Student: A methionine lies in the middle of the target's helical face, beside a tyrosine. What protein is this, and what binder do we start with?

Tutor: It is a cyclic nucleotide-binding domain-containing protein from Gammaproteobacteria, paired with a 90-residue minibinder. Every structure and change in binding here is a computational prediction, not an observation.

Student: Here is the target: MTDTANLLLLSSLGGELTEEEAAVLGNIMTPRELADGDYLIVQGTSDDSLHVLLEGKLEVVKSTGGGDVAGLAVLREGDLAGELSFIDSHEHTVGLRALCRCRILSLKREDFENVIDEHPQIVYKVMRAIARSTHRIVHRMNSEFIELNNYIFKQHGRY

And the starting binder: MSDSDESREERRRRRRRNFRKMMRSFLKQIERFAAVAEESGVDFDELIDYLMAFVREAMFSDDDDDDFFADFADFDFLEDFKARARSRSR

Predicted starting complex, target first:
């Protein structure tokens, strides 16, 4: 079993994977290390990839204009990122910046699609993980969305 | 025969295109479900379990002639979930 497969079994994806499934998925994922301050995701780009944060913390950042960025949230070990670009090549609306040394596993959409016929259970389990991660993100953003909506409505003359 | 082989390869390519369509719809449904759950207090885990039952059907269908992925993309999951919940409350 590869080091990547072992890392997958310990991740949020690994709770449902068998050892055989983790080996298959791990063979098509790419490990990456980030130093403090490195960007996993650059706002405005797309990489058609799903990322699993295995170790470390990533700050969700958004450009505020004038060259500064605002920190919106922190992703933790086990969180997924990039699902919109992974599914539909959407440009990232935020950036992800490492707050410390991070270990990442990345999965390209085209590689994921190649296992549909032979490993539908892996595909199902990845989709379930995306659903759960999307829930966590939307829940976080609903709190920020309420505040942002109040800010936007005041600026755009809701009153 | 040569036509049969090309038909099988064409079916695989079509299945992958429709799978991508299903994935797009899947994300949109999850976003809709998350918004509804936050507004209405419906249990998001229950909504996801409901949706994943349809994903399971799409992943494990053995019908080569049907494109279940395309049918998934067109289905109104939120309306169907609400109808089932209303029926259970009786």
């Amino acid at each position: 079993m590869t080091d990547t497969a072992n890392l997958l079994l310990l991740s949020s994806l690994g709770g449902e994977l068998t050892e055989e499934e983790a080996a298959v998925l791990g063979n098509i994922m790419t490990p990456r290390e980030l130093a403090d301050g490195d960007y996993l995701i650059v706002q405005g780009t797309s990489d058609d990839s799903l990322h699993v944060l295995l170790e470390g913390k990533l700050e969700v950042v958004k450009s505020t204009g004038g060259g500064d960025v605002a920190g919106l949230a922190v992703l933790r070990e086990g969180d997924l990122a990039g699902e919109l670009s992974f599914i539909d090549s959407h440009e990232h609306t935020v950036g992800l910046r490492a707050l410390c040394r991070c270990r990442i596993l990345s999965l390209k959409r085209e590689d994921f699609e190649n296992v549909i016929d032979e490993h539908p259970q892996i595909v199902y389990k990845v989709m379930r993980a995306i659903a759960r991660s999307t829930h966590r993100i939307v829940h976080r953003m609903n709190s920020e969305f309420i505040e942002l909506n109040n800010y936007i409505f005041k600026q755009h003359g809701r009153y | 025969m040569s036509d049969s082989d090309e038909s099988r390869e064409e079916r695989r390519r079509r299945r992958r295109r429709n799978f991508r369509k299903m994935m797009r719809s899947f994300l949109k449904q999850i976003e809709r479900f998350a918004a509804v759950a936050e507004e209405s207090g419906v249990d998001f885990d229950e909504l996801i379990d409901y949706l994943m039952a349809f994903v399971r059907e799409a992943m494990f269908s053995d019908d080569d002639d049907d494109d279940f992925f395309a049918d998934f993309a067109d289905f109104d999951f939120l309306e169907d979930f609400k109808a089932r919940a209303r029926s259970r409350s009786r």

How do they meet?

Tutor: The binder's first two helices lie across that methionine, Met127, and its surroundings, with salt bridges around the edge. Residues we discuss below position 80 are the binder's, and those above are the target's. Each mutant is compared with the parent, the best design so far.

Student: What does F26W+Q29N+F44Y+S61P do?

Tutor: Binder Phe26 rests on target Met127 and Phe44 on His135, while Gln29 and Ser61 have no steady contact. The mutant is predicted to bind far worse. No reliable pose emerges, so the contacts cannot tell us which mutation is responsible.

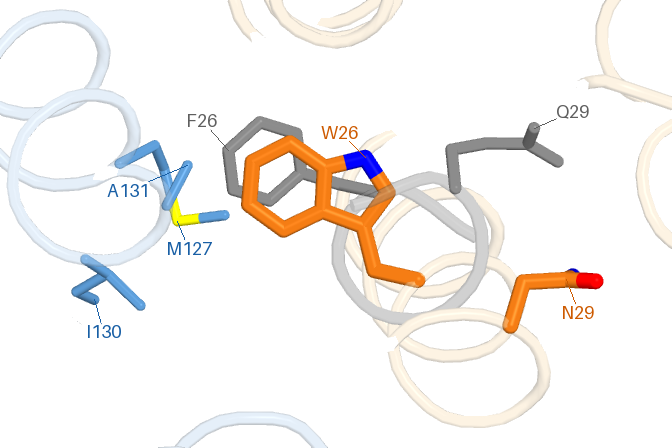
F26W and Q29N near target Met127, Ile130 and Ala131, with old side chains gray, new ones orange and target residues blue. Only one of the repeated predictions is pictured each time, with dashes for its possible hydrogen bonds; the description keeps to bonds found in a majority of the models.

Student: And I30F?

Tutor: Ile30, on the first helix, packs against target Ala131 and Thr134. This is a large predicted loss. Phenylalanine keeps those partners and reaches His135, but binder Met22 and Val55 lose Met127, and Ala34 loses Val138. The ring may be too bulky to let the helices settle.

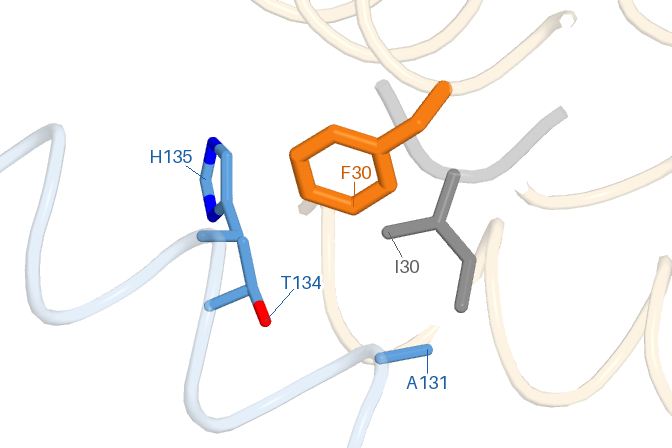
I30F beside target Ala131, Thr134 and His135.

Student: What about M59W, on the second helix?

Tutor: Met59 lies against target Pro120, Val123 and Tyr124. Predicted affinity falls. Tryptophan gains Ile116 and a hydrogen bond to the Pro120 backbone but gives up Tyr124, and binder Phe19 slips off Met127. Its size probably disturbs the neighboring packing.

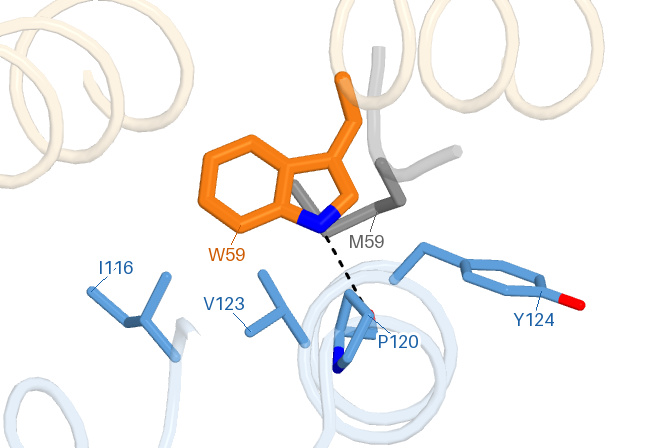
M59W among target Ile116, Pro120, Val123 and Tyr124.

Student: How does R24P fare?

Tutor: Arg24 lies along target Asp88 and forms a salt bridge with it. The mutation is predicted to impair binding. Proline only grazes Asp88, and the bridge from binder Arg12 to Asp117 also goes. Proline has no charge and no backbone amide hydrogen, so it likely costs both an ion pair and helix stability.

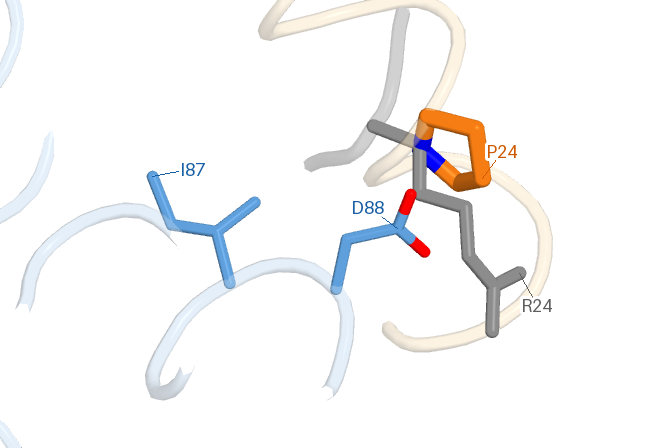
R24P next to target Ile87 and Asp88.

Student: And L27M?

Tutor: Leu27, on the first helix, touches target Ile87. The mutant comes out ahead in the prediction and becomes the parent. Methionine still touches Ile87, and Phe69 on the binder's third helix now meets Ile116. A flexible, unbranched chain may fit this hydrophobic spot more easily, though the contacts do not clearly explain the gain.

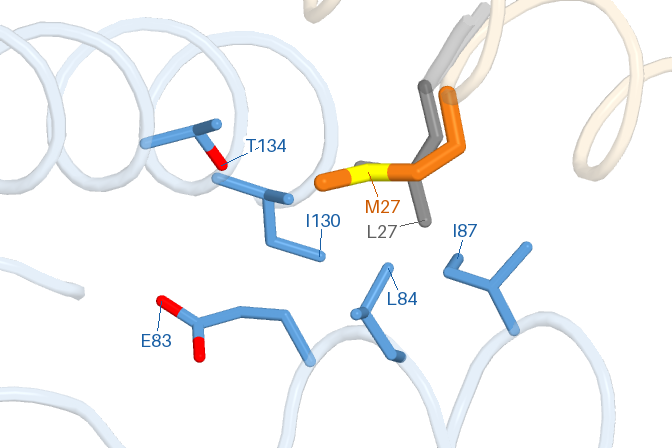
L27M with target Glu83, Leu84, Ile87, Ile130 and Thr134.

Student: What happens with K28R+R32L+E38R+M59L?

Tutor: Lys28 and Arg32 make no lasting contact. In this parent, Glu38 hydrogen-bonds to target His139, and Met59 touches Pro120 and Val123. The set is predicted to improve binding, so all four mutations are carried forward. Leu59 sits on Val123 and Tyr124, while the other three have no steady partner, and binder Val55 and Arg56 lose a contact and a hydrogen bond with Tyr124, respectively. Compact leucine may suit this patch, but no single mutation can take the credit.

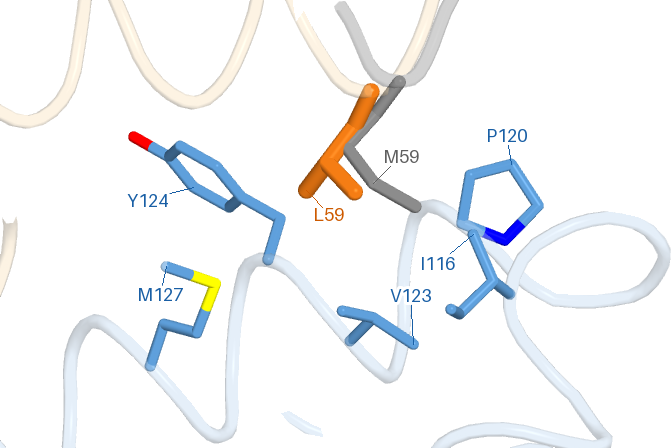
M59L among target Ile116, Pro120, Val123, Tyr124 and Met127.

Student: What does F44Y do by itself?

Tutor: Phe44, on the second helix, leans on target His135. Predicted binding is about unchanged, and the parent stays. Tyrosine keeps that contact and hydrogen-bonds to the Ala131 backbone, perhaps only repaying the cost of taking its hydroxyl out of water. This mutation alone is therefore unlikely to explain the first mutant's loss.

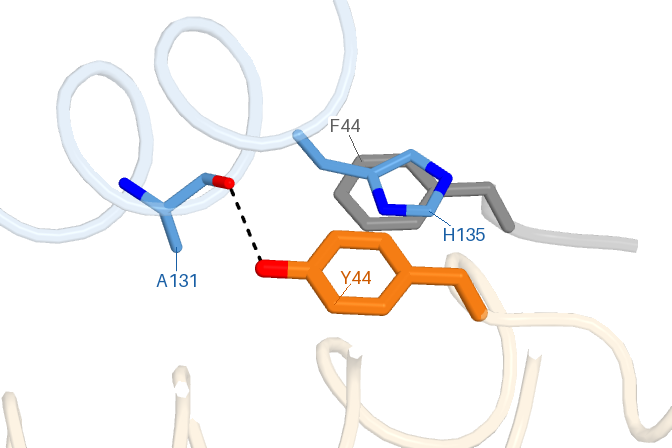
F44Y beside target Ala131 and His135.

Student: And D49E+R56V+L59M+F60V?

Tutor: Asp49 just brushes target Arg128, Arg56 lies on Tyr124, Leu59 on Val123 and Tyr124, and Phe60 on Pro120 and Gln121. Predicted affinity falls sharply, and the binder has no dependable placement. The short valines may leave this end of the site uncovered, and they also favor helices less, but their effect is not isolated.

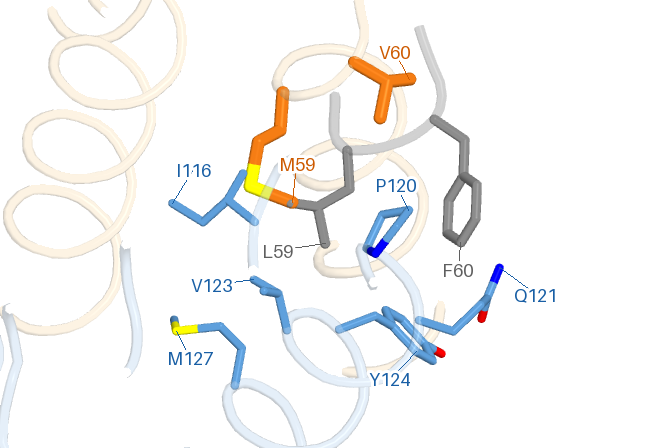
L59M and F60V near target Ile116, Pro120, Gln121, Val123, Tyr124 and Met127.

Student: What about F19Q+R24L+A34N+F44L?

Tutor: Phe19 nestles among target Phe112, Glu113, Ile116, Val123 and Met127. Arg24 pairs with Asp88, Phe44 touches His135, and Ala34 now has no steady partner. The mutant comes out far behind in the prediction. The pose shifts: Gln19 only skims Ile116 and Asp117, Leu24 moves to Ile87, Asn34 makes glancing contacts, and Leu44 keeps His135. Putting a polar amide in place of the ring in a largely hydrophobic pocket is a plausible cause, as is losing the salt bridge.

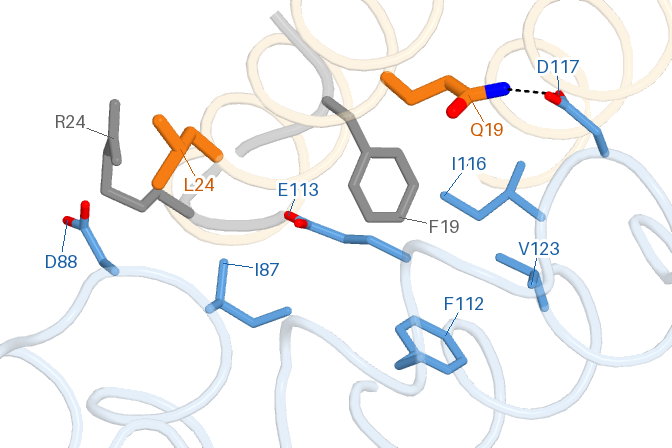
F19Q and R24L with target Ile87, Asp88, Phe112, Glu113, Ile116, Asp117 and Val123.

Student: How does M52I turn out?

Tutor: Met52 stretches from the second helix across target Tyr124, Met127 and Arg128. The result is a predicted loss. Isoleucine keeps Tyr124 and Arg128 but misses Met127, probably because it is shorter and branches near the backbone. New contacts from binder Met23 to Phe86 and Phe26 to Ala131 do not make up for it.

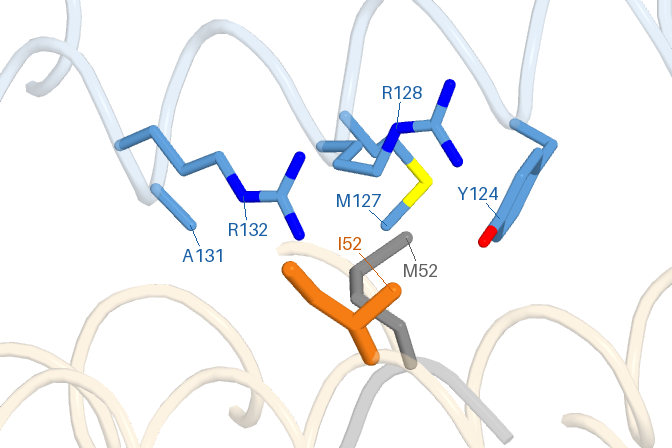
M52I beside target Tyr124, Met127, Arg128, Ala131 and Arg132.

Student: And R15K+F19M+M23I+F60Q?

Tutor: Arg15 forms a salt bridge with target Asp117, Phe19 fills its pocket, Met23 touches Ile87 and Met127, and Phe60 covers Pro120 and Gln121. Together the mutations are predicted to impair binding severely. There is no trustworthy pose to inspect. Removing both aromatic rings may strip away too much packing, although any of the four could contribute.

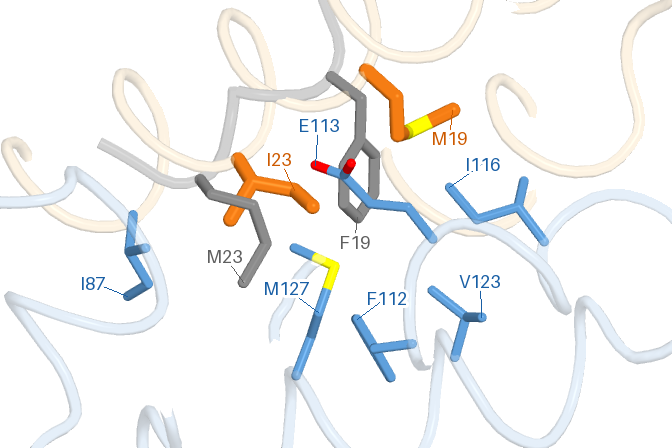
F19M and M23I near target Ile87, Phe112, Glu113, Ile116, Val123 and Met127.

Student: What does R24P do in the current parent?

Tutor: Arg24 still makes its salt bridge to target Asp88. This time the predicted loss is large. Proline touches Asp88 but cannot pair with its charge, and binder Phe69 loses Ile116. Both parents thus point to the same likely problem, an uncharged helix breaker within the first helix.

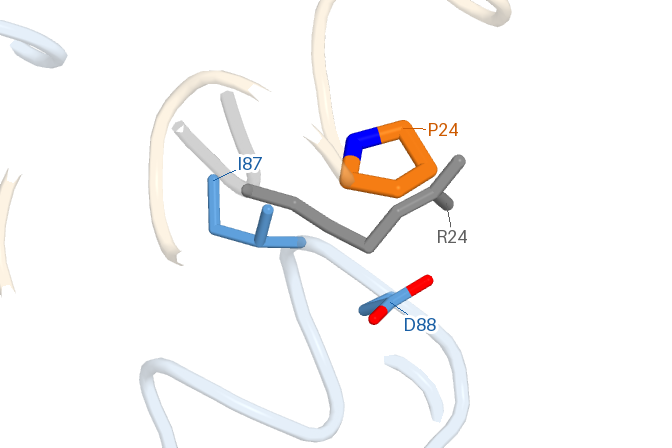
R24P in the current parent, beside target Ile87 and Asp88.

Student: What about F19W+R24K+F26Y+A35I?

Tutor: Phe19 occupies the pocket by target Phe112, Arg24 pairs with Asp88, Phe26 lies on Met127, and Ala35 has no steady contact. The mutant comes out about level in the prediction, so the parent is kept. Trp19 retains the pocket contacts except Phe112, Lys24 touches Asp88 without a salt bridge, Tyr26 adds a hydrogen bond to the Met127 backbone, and Ile35 finds no partner. Keeping the aromatic rings and the charge seems tolerable, though gains and losses may cancel.

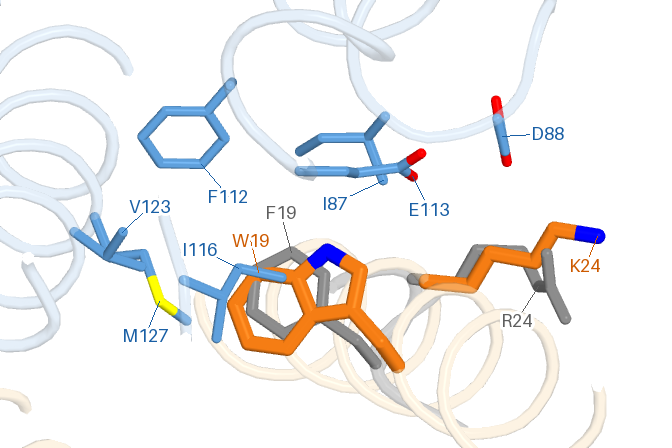
F19W and R24K with target Ile87, Asp88, Phe112, Glu113, Ile116, Val123 and Met127.

Student: And F19W+M23E+F44M+D49R?

Tutor: Phe19 sits in its pocket, Met23 spans target Ile87 and Met127, Phe44 meets His135, and Asp49 grazes Arg128. Predicted affinity falls steeply. Trp19 keeps the pocket and hydrogen-bonds to Glu113, and Met44 keeps His135, but Arg49 has no steady partner. Glu23 lands near the like-charged Glu113, the pose shifts, and binder Arg24 loses Asp88. Since tryptophan was tolerated in the previous mutant, I suspect the acid in a hydrophobic position, without being able to single it out.

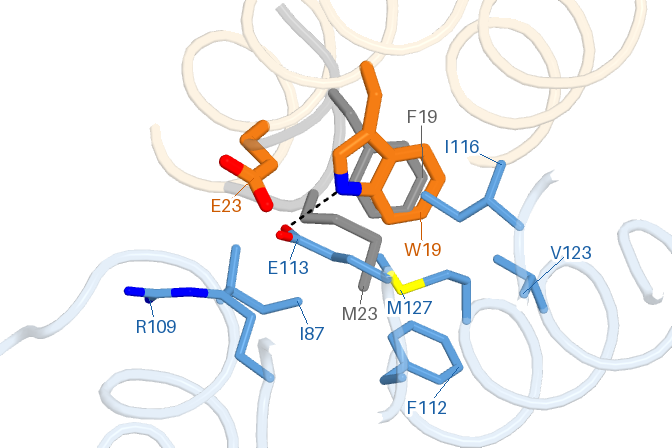
F19W and M23E near target Ile87, Arg109, Phe112, Glu113, Ile116, Val123 and Met127.

Student: What does K21A do?

Tutor: Lys21, on the first helix, makes no consistent contact with the target. Predicted affinity hardly moves, and the parent remains. Alanine makes no contact either, as fits a position outside the interface. Binder Glu31 gains Phe153 and Phe19 loses Met127, with no evident net effect.

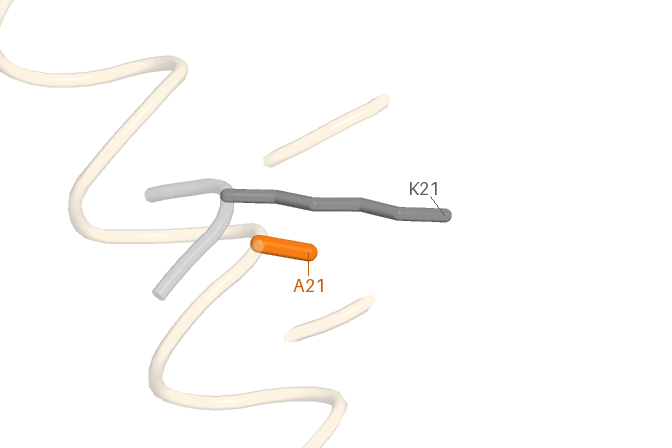
K21A, with no target residue close enough to be drawn.

Student: And F19M+I48M+D49E+F69G?

Tutor: Phe19 is in its pocket, Ile48 rests on target Ala131, Asp49 brushes Arg128, and Phe69 touches Ile116. The mutant is predicted to bind much worse. Met48 adds Arg132 and Glu49 forms a salt bridge with Arg128, but Met19 loses Glu113 and Met127, and Gly69 loses Ile116. The missing aromatic packing probably outweighs the additions, and glycine may also loosen the third helix.

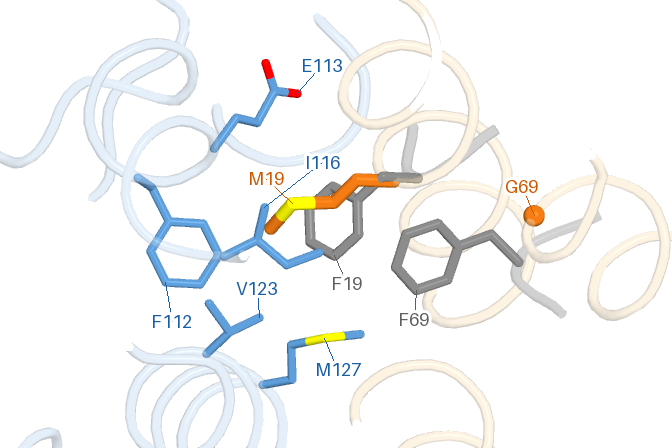
F19M and F69G with target Phe112, Glu113, Ile116, Val123 and Met127.

Student: Which design is best overall?

Tutor: The one carrying L27M+K28R+R32L+E38R+M59L. It is predicted to bind far better than the start, with a confidently modelled interface. Its sequence is: MSDSDESREERRRRRRRNFRKMMRSFMRQIELFAAVARESGVDFDELIDYLMAFVREALFSDDDDDDFFADFADFDFLEDFKARARSRSR

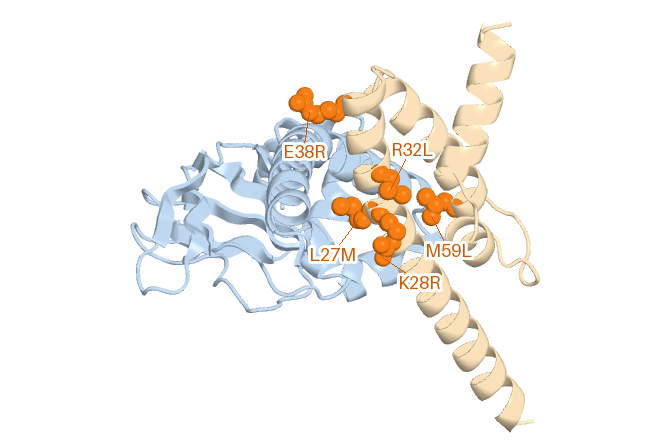
The final complex, with the target pale blue, the binder pale orange and side chains that differ from the start as orange spheres.

Student: So what does this target want from a binder?

Tutor: The predictions favor a hydrophobic center over target Met127, supplied by binder Phe19, Met22, Met23, Phe26, Met52 and Val55. Position 19 appears to want an aromatic ring for the pocket by Ile116 and Val123, although it was only changed alongside other positions. Methionine is favored over isoleucine at 52, and over leucine at 27, against Ile87. Moderate aliphatic side chains suit 30 and 59, while phenylalanine and tyrosine do about equally well at 44, against His135. Phe60 and Phe69 cover the area around Pro120 and Ile116.

At the rim, the favored design sets binder arginines 15, 16, 20 and 24 against the target's acidic Asp117, Glu113 and Asp88. The predictions argue against proline at 24, large rings at 30 or 59 and, less certainly, polar or acidic side chains at 19 and 23. They give little reason to trade central packing for an extra hydrogen bond or salt bridge.